Designing a minibinder against a DUF1493 domain-containing protein

How does a small helical protein grip a mostly polar surface? This site, on a DUF1493 domain-containing protein from Gammaproteobacteria, mixes acidic and basic side chains with glycine-bearing loops and a few hydrophobic residues. Any polar group that a binder covers must give up water and needs a partner in return.

The target sequence: MNPVTKQEVEAIFLKQTGLRPEELFPSSRLEQDCGITGDDAWELLEAIQEKFGTDLSDLDFELYFHGEAEGLLSRLLNRSREKHRLAFPVTVNHLFQVVEKGKWFAPPKVRKI

The starting binder, 67 residues long: PERLPSEERHAAKHEIRDLIDELRLHGASPEEIAEAWALIRSVSELPKEVVLASIAAVRERVAALAQ

Modelled complex:
């Protein structure tokens, strides 16, 4: 990945998380480790799309991030979606690859131990 | 209940991160530090008043530890 592009993606992450640059790892999970959920996740994705022109049309948001202000029915569905989110985490490195490719693709499944 | 708007959420996370450094400097317990990290991760989902009250509580804890 172009170093300038990497720095620009990292700047978006650091703005939203409060993390120090040395605390942002390629393996960090956006939702589970960095707290990027709800409106923060939508804003991150919009910033990526606006900045880089990345095609995110194939991304099913609820499979990877908690939604904002969920109702009671949505909370019941979240148990199944939470299992999916843990099995297919969106990491900092995965988002770098999506930006580099210019198009969304699903992250790899995390193996059970 | 009203949530923090975008720029205020980001600022809140940065303030809590600075408070975590102060908690560590003044010898806060691992549990207190973990709670502050959990607060950062919850800012986008919590009502505005809950976030602000939680930050105020962390500020007071830092002040108490600093004497």
């Amino acid at each position: 990945m172009n170093p300038v592009t990497k720095q620009e993606v990292e700047a978006i992450f650091l703005k939203q998380t409060g993390l120090r640059p040395e605390e942002l790892f390629p393996s960090s999970r956006l939702e589970q480790d960095c707290g990027i959920t709800g409106d923060d996740a939508w804003e991150l994705l919009e910033a990526i799309q606006e900045k880089f022109g990345t095609d995110l049309s194939d991304l099913d948001f609820e499979l990877y991030f908690h939604g904002e202000a969920e109702g009671l029915l949505s909370r019941l569905l979240n148990r199944s979606r939470e299992k999916h989110r843990l099995a297919f985490p969106v990491t900092v490195n995965h988002l770098f690859q999506v930006v580099e490719k210019g198009k969304w693709f699903a992250p790899p499944k995390v193996r059970k131990i | 209940p009203e949530r923090l708007p975008s720029e205020e959420r980001h600022a809140a996370k940065h303030e809590i991160r600075d408070l975590i450094d102060e908690l560590r400097l003044h010898g806060a317990s691992p549990e207190e530090i973990a709670e502050a990290w959990a607060l950062i991760r919850s800012v986008s989902e919590l009502p505005k008043e809950v976030v602000l009250a939680s930050i105020a509580a962390v500020r007071e804890r830092v002040a108490a530890l600093a004497q």

Nothing here is measured in a lab: both structures and outcomes are computed. Each mutant is made from the running best and compared with it, and all mutations are in the binder. The starting design has no reliable pose on the target.

Does the K13R mutant show enhanced predicted affinity over the running best? No, diminished. Arginine in helix 1 keeps lysine's charge and offers more hydrogen-bond donors, but neither design docks convincingly, so contacts cannot explain the drop.

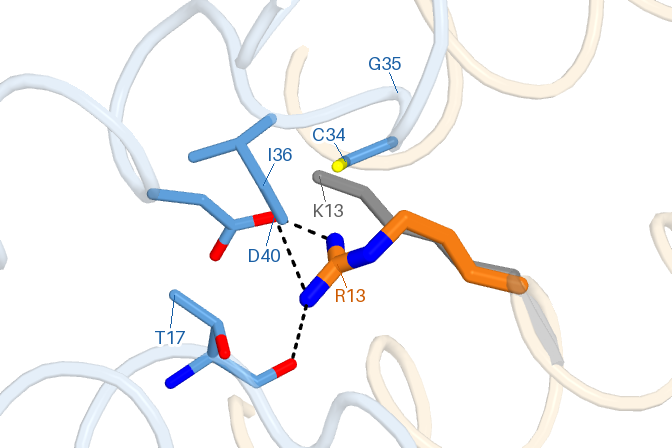
K13R near target T17, C34, G35 and D40, with the old binder laid onto the new pose; old side chains are gray, new ones orange and target residues blue. In every panel, a dashed line is a polar contact in that particular model; the description keeps to bonds found in a majority of the models.

Does S44E strengthen the modelled binding? No, it gets weaker. The mutation adds an acid to helix 2, which might suit this acid-rich site poorly, but there is no dependable pose to check that against.

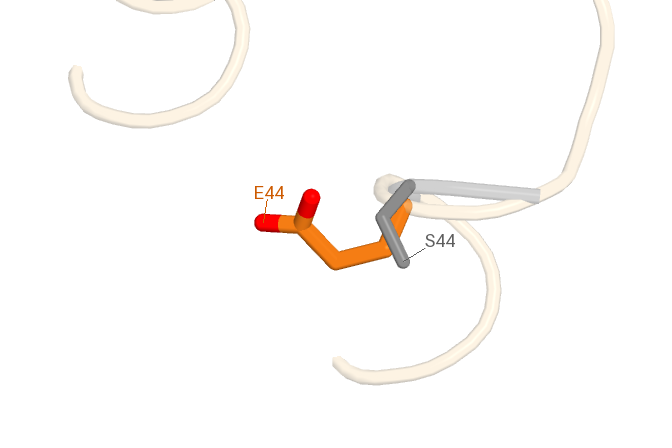
S44E, with the old binder laid onto the new pose and no target residue close enough to draw.

Would the K13R, I40W, E45N mutant be preferred over the running best? Yes, it is predicted to bind far better, and it becomes the running best. A defined pose appears. R13 forms a salt bridge with target D40, packs on target T17 and hydrogen-bonds to the backbone of target C34 and G35. In helix 2, W40 lies against target T17, L19 and C34 and hydrogen-bonds to the T17 backbone, while N45 hydrogen-bonds to target T37. Tryptophan's broad ring and NH plausibly suit this partly greasy patch. K13R alone did not help, so at least one helix 2 mutation seems necessary, though neither is isolated.

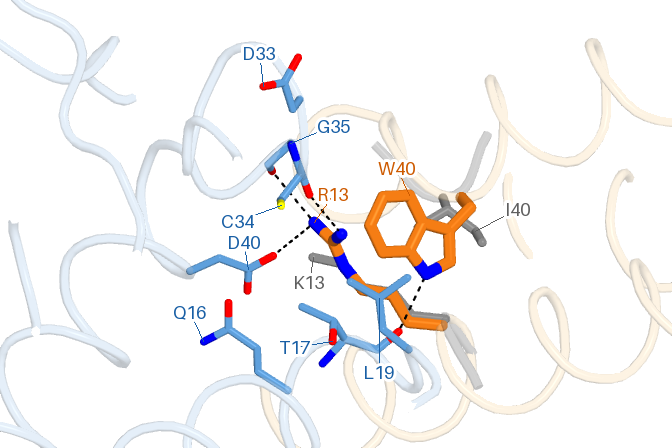
K13R and I40W with target T17, L19, C34, G35 and D40.

Suppose we need a binder at least as good as the running best: does P47G clear that bar? Yes, it surpasses it in the prediction and is kept. Neither residue at this loop position touches the target steadily, but binder S44 gains a hydrogen bond to the backbone of target G35. A more flexible loop may let helix 2 settle.

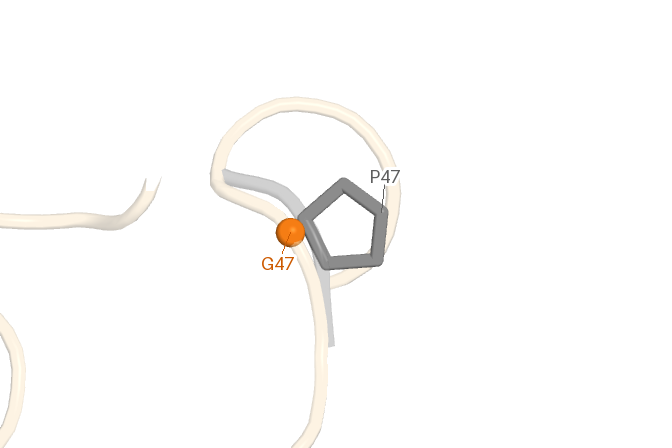
P47G, with no target residue close enough to draw.

How do H10I and R41Q together change predicted binding? They boost it, and both are carried forward. I10 in helix 1 packs on target Q16, as histidine did. Q41 in helix 2 keeps arginine's packing on target D33 and adds hydrogen bonds to the backbone of target Q32 and D33. Elsewhere, binder R3 engages target E68 and binder S6 bonds to target D40, while binder R13, H14 and S44 lose hydrogen bonds to target C34, G18 and D40, respectively. Neither mutation can take sole credit.

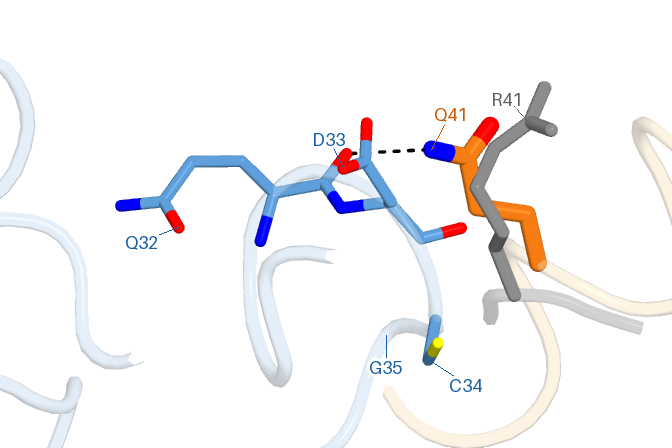
R41Q with target Q32, D33, C34 and G35.

Does the R13N, S44N mutant show enhanced computed affinity? No, it is greatly diminished, and the pose becomes uncertain. In the running best, R13 pairs with target D40, packs on target T17 and bonds to the backbone of target Q16, while S44 bonds to target G35. Asparagine lacks arginine's reach and charge, a likely cost, though S44N may contribute.

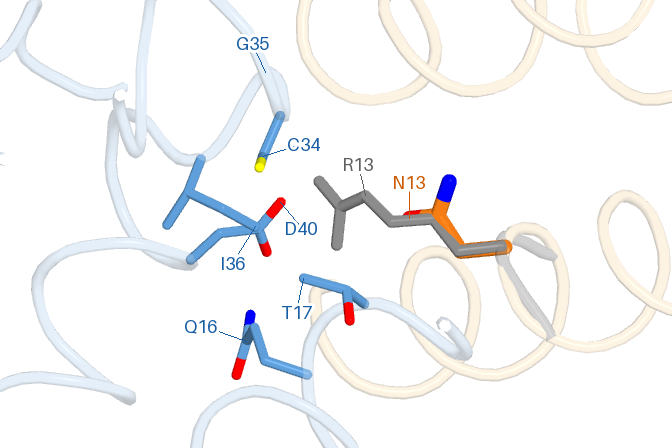
R13N laid onto the earlier design's pose, near target Q16, T17 and D40.

Does Q41L strengthen the predicted binding? No, it stays about the same, so Q41 remains. Leucine gives up the backbone hydrogen bonds to target Q32 and D33 but packs on target D33 and C34. Packing can apparently substitute for polar contact here.

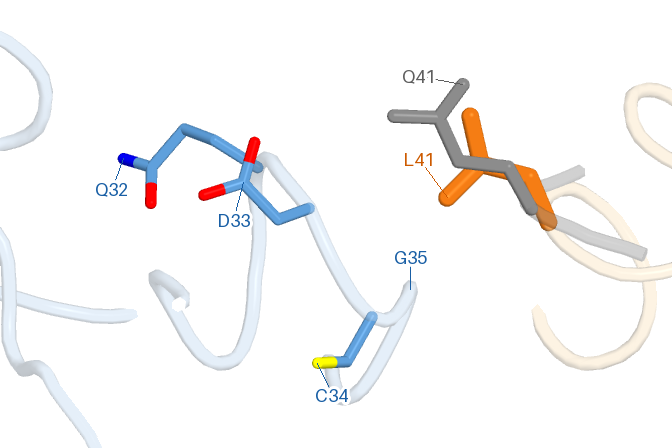
Q41L with target Q32, D33, C34 and G35.

Would the R13I, R24F mutant be preferred? No, the running best is expected to bind far better, and the mutant finds no reliable pose. Isoleucine can supply neither R13's salt bridge to target D40 nor its side-chain hydrogen bonding. R24, further along helix 1, only grazes target E23, so position 13 is the likelier cause.

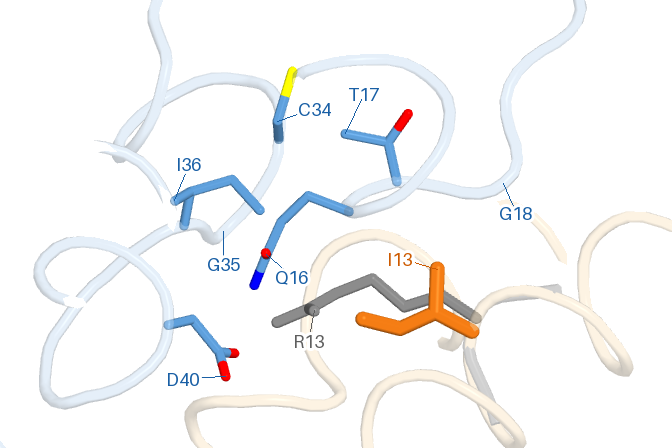
R13I laid onto the earlier design's pose, near target Q16, T17 and D40.

Is I10R at least as good as the running best? Yes, it matches it in the prediction, and I10 stays. Arginine still packs on target Q16, and adds packing on target K15 and a salt bridge with target E43. Binder S6, however, loses its hydrogen bond to target D40, so the gains and the loss may cancel.

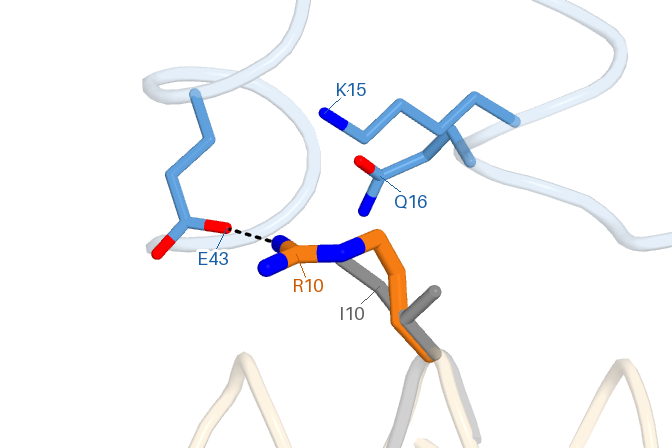
I10R with target K15, Q16 and E43.

What do R3Y, D21N and W37F do to modelled binding? They erode it severely, leaving no trustworthy pose. R3, in the N-terminal loop, had paired with target E68, and D21 in helix 1 with target R20. Both now lack charge. Phenylalanine also offers less surface than W37 in helix 2, which lay on target L19 and E23. Any of these changes could matter.

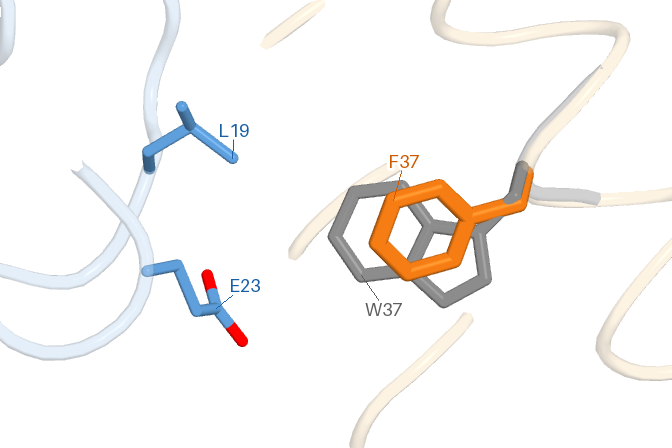
W37F laid onto the earlier design's pose, near target L19 and E23.

Does the R3F, R13E, R17M mutant show enhanced predicted affinity? No, it is sharply diminished, with no settled pose. These arginines had formed salt bridges with target E68, D40 and E23, respectively. Phenylalanine and methionine cannot, and glutamate would put like charge beside target D40.

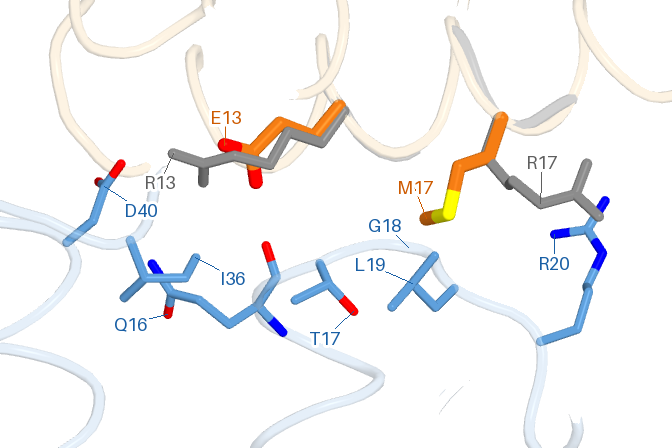
R13E and R17M laid onto the earlier design's pose, near target T17, G18, R20 and D40.

Do R9Y and R13N strengthen the computed binding? No, it gets much weaker, and the docking is unreliable. R9 had paired with target D40 and E68, one helical turn from R13. With both replaced by neutral residues, target D40 loses its positive partners, which probably explains the fall.

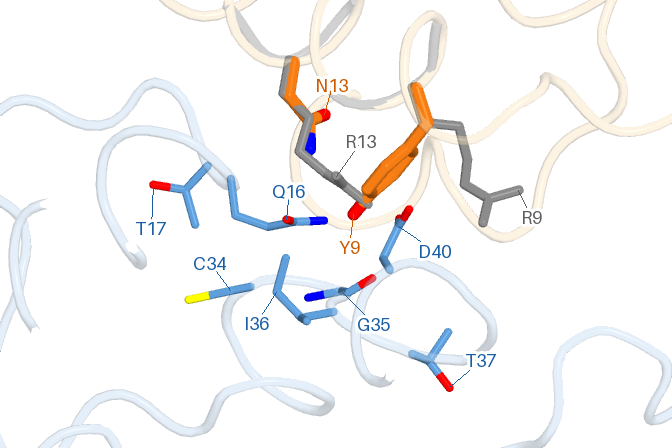
R13N and R9Y laid onto the earlier design's pose, near target Q16, T17, T37 and D40.

Would the R9E, D21A, Q41R mutant be preferred? No, the running best is predicted to bind far better, and the mutant has no clear pose. Glutamate would face target D40 and E68 with like charge, and alanine cannot pair with target R20. Q41R replaces the glutamine bonded to target Q32 and D33, but earlier designs docked with R41, making it the weaker suspect.

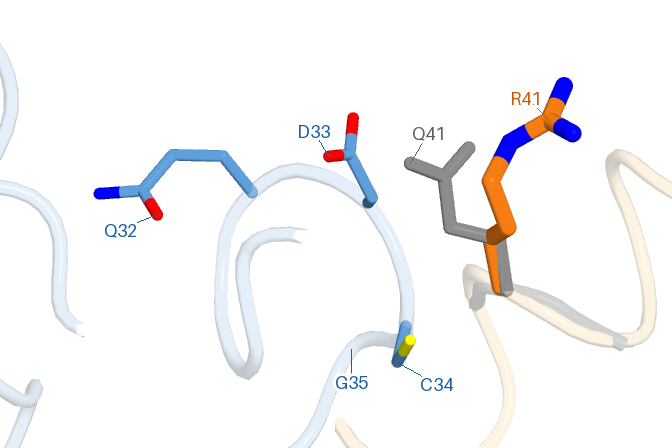
Q41R laid onto the earlier design's pose, near target Q32, D33, C34 and G35.

Does R17N at least match the running best? No, it falls far short in the prediction, and the pose is no longer dependable. R17 in helix 1 had packed on target G18 and R20 and formed a salt bridge with target E23. This single mutation suggests that arginine's length and charge outweigh any repulsion from nearby target R20.

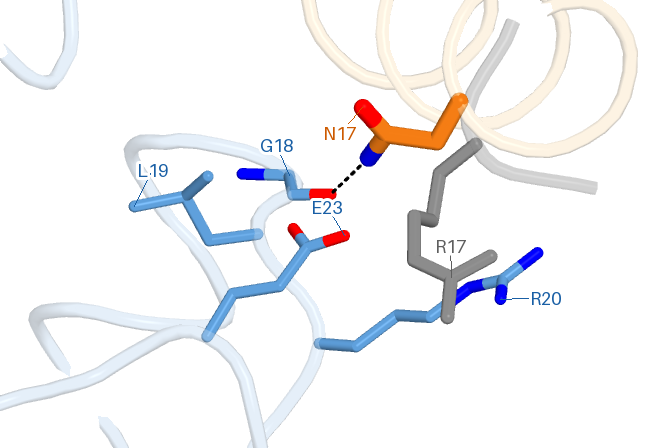
R17N with target G18, L19, R20 and E23.

How do S6R and R9L change predicted binding? They erode it badly. S6 in helix 1 had packed on target D39 and hydrogen-bonded to target D40 and E43, whereas R6 only packs and pairs with that E43. L9 loses the salt bridges to target D40 and E68, scarcely brushing D40. Binder R3 and R13 also lose hydrogen bonds to the target backbone, and binder H14 stops packing on target K15. The new charge pair apparently cannot repay these losses.

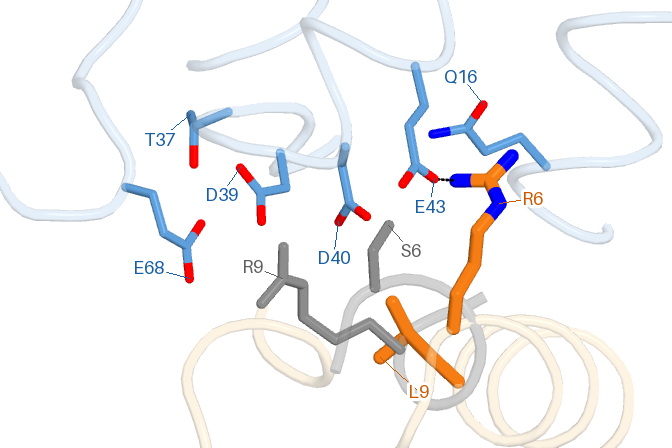
S6R and R9L with target D39, D40, E43 and E68.

Does the R9K, R13E mutant show enhanced modelled affinity? No, it is far lower, with no convincing pose. Lysine preserves the charge that R9 offered target D40 and E68, but glutamate reverses the charge that R13 offered D40. The reversal is the likelier problem, and lysine alone remains untested.

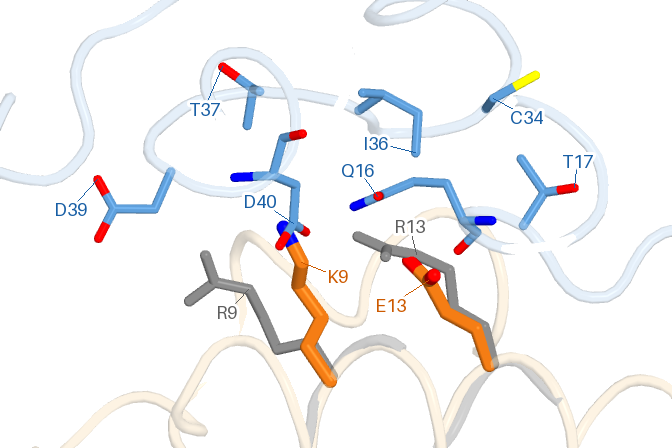
R13E and R9K laid onto the earlier design's pose, near target Q16, T17, D39 and D40.

Do H14K, D21S and W40Y strengthen the predicted binding? No, it gets much weaker, and the pose becomes uncertain. H14 in helix 1 had packed on target K15 and G18 and bonded to the K15 backbone, where lysine may meet repulsion. Serine drops the salt bridge to target R20, and tyrosine may cover target T17, L19 and C34 less well than tryptophan. These effects cannot be separated.

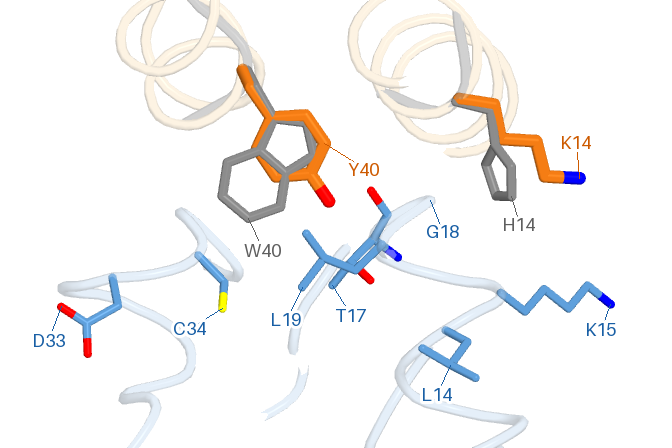
W40Y and H14K laid onto the earlier design's pose, near target K15, T17, G18, L19 and C34.

The best design overall carries H10I, K13R, I40W, R41Q, E45N and P47G. It is predicted to bind far better than the start, with a confidently modelled interface.

Its sequence: PERLPSEERIAARHEIRDLIDELRLHGASPEEIAEAWALWQSVSNLGKEVVLASIAAVRERVAALAQ

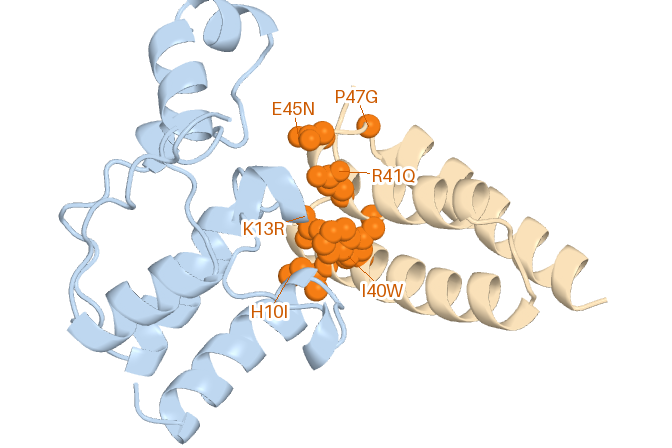
The final complex, with the target pale blue, the binder pale orange and side chains that differ from the start as orange spheres.

What does this target want from a binder? The predictions favor arginines at binder positions 3, 9, 13 and 17, facing target E68, D40 and E23, with R17 the one supported by a single mutation in the docked design. They favor acids at binder 18 and 21 opposite target R20, and tryptophans at binder 37 and 40 over the patch around target L19, though the evidence here comes from modelled contacts and combined mutations.

The best design also uses small hydrogen-bonding serines at binder 6 and 44, histidine at 14 and a flexible glycine at 47. There is more freedom at binder 10, which accepts isoleucine or arginine, and at 41, which accepts glutamine or leucine. The predictions argue against trading the interface arginines for neutral or acidic residues, and against expecting an extra salt bridge to help when it comes at the cost of existing contacts.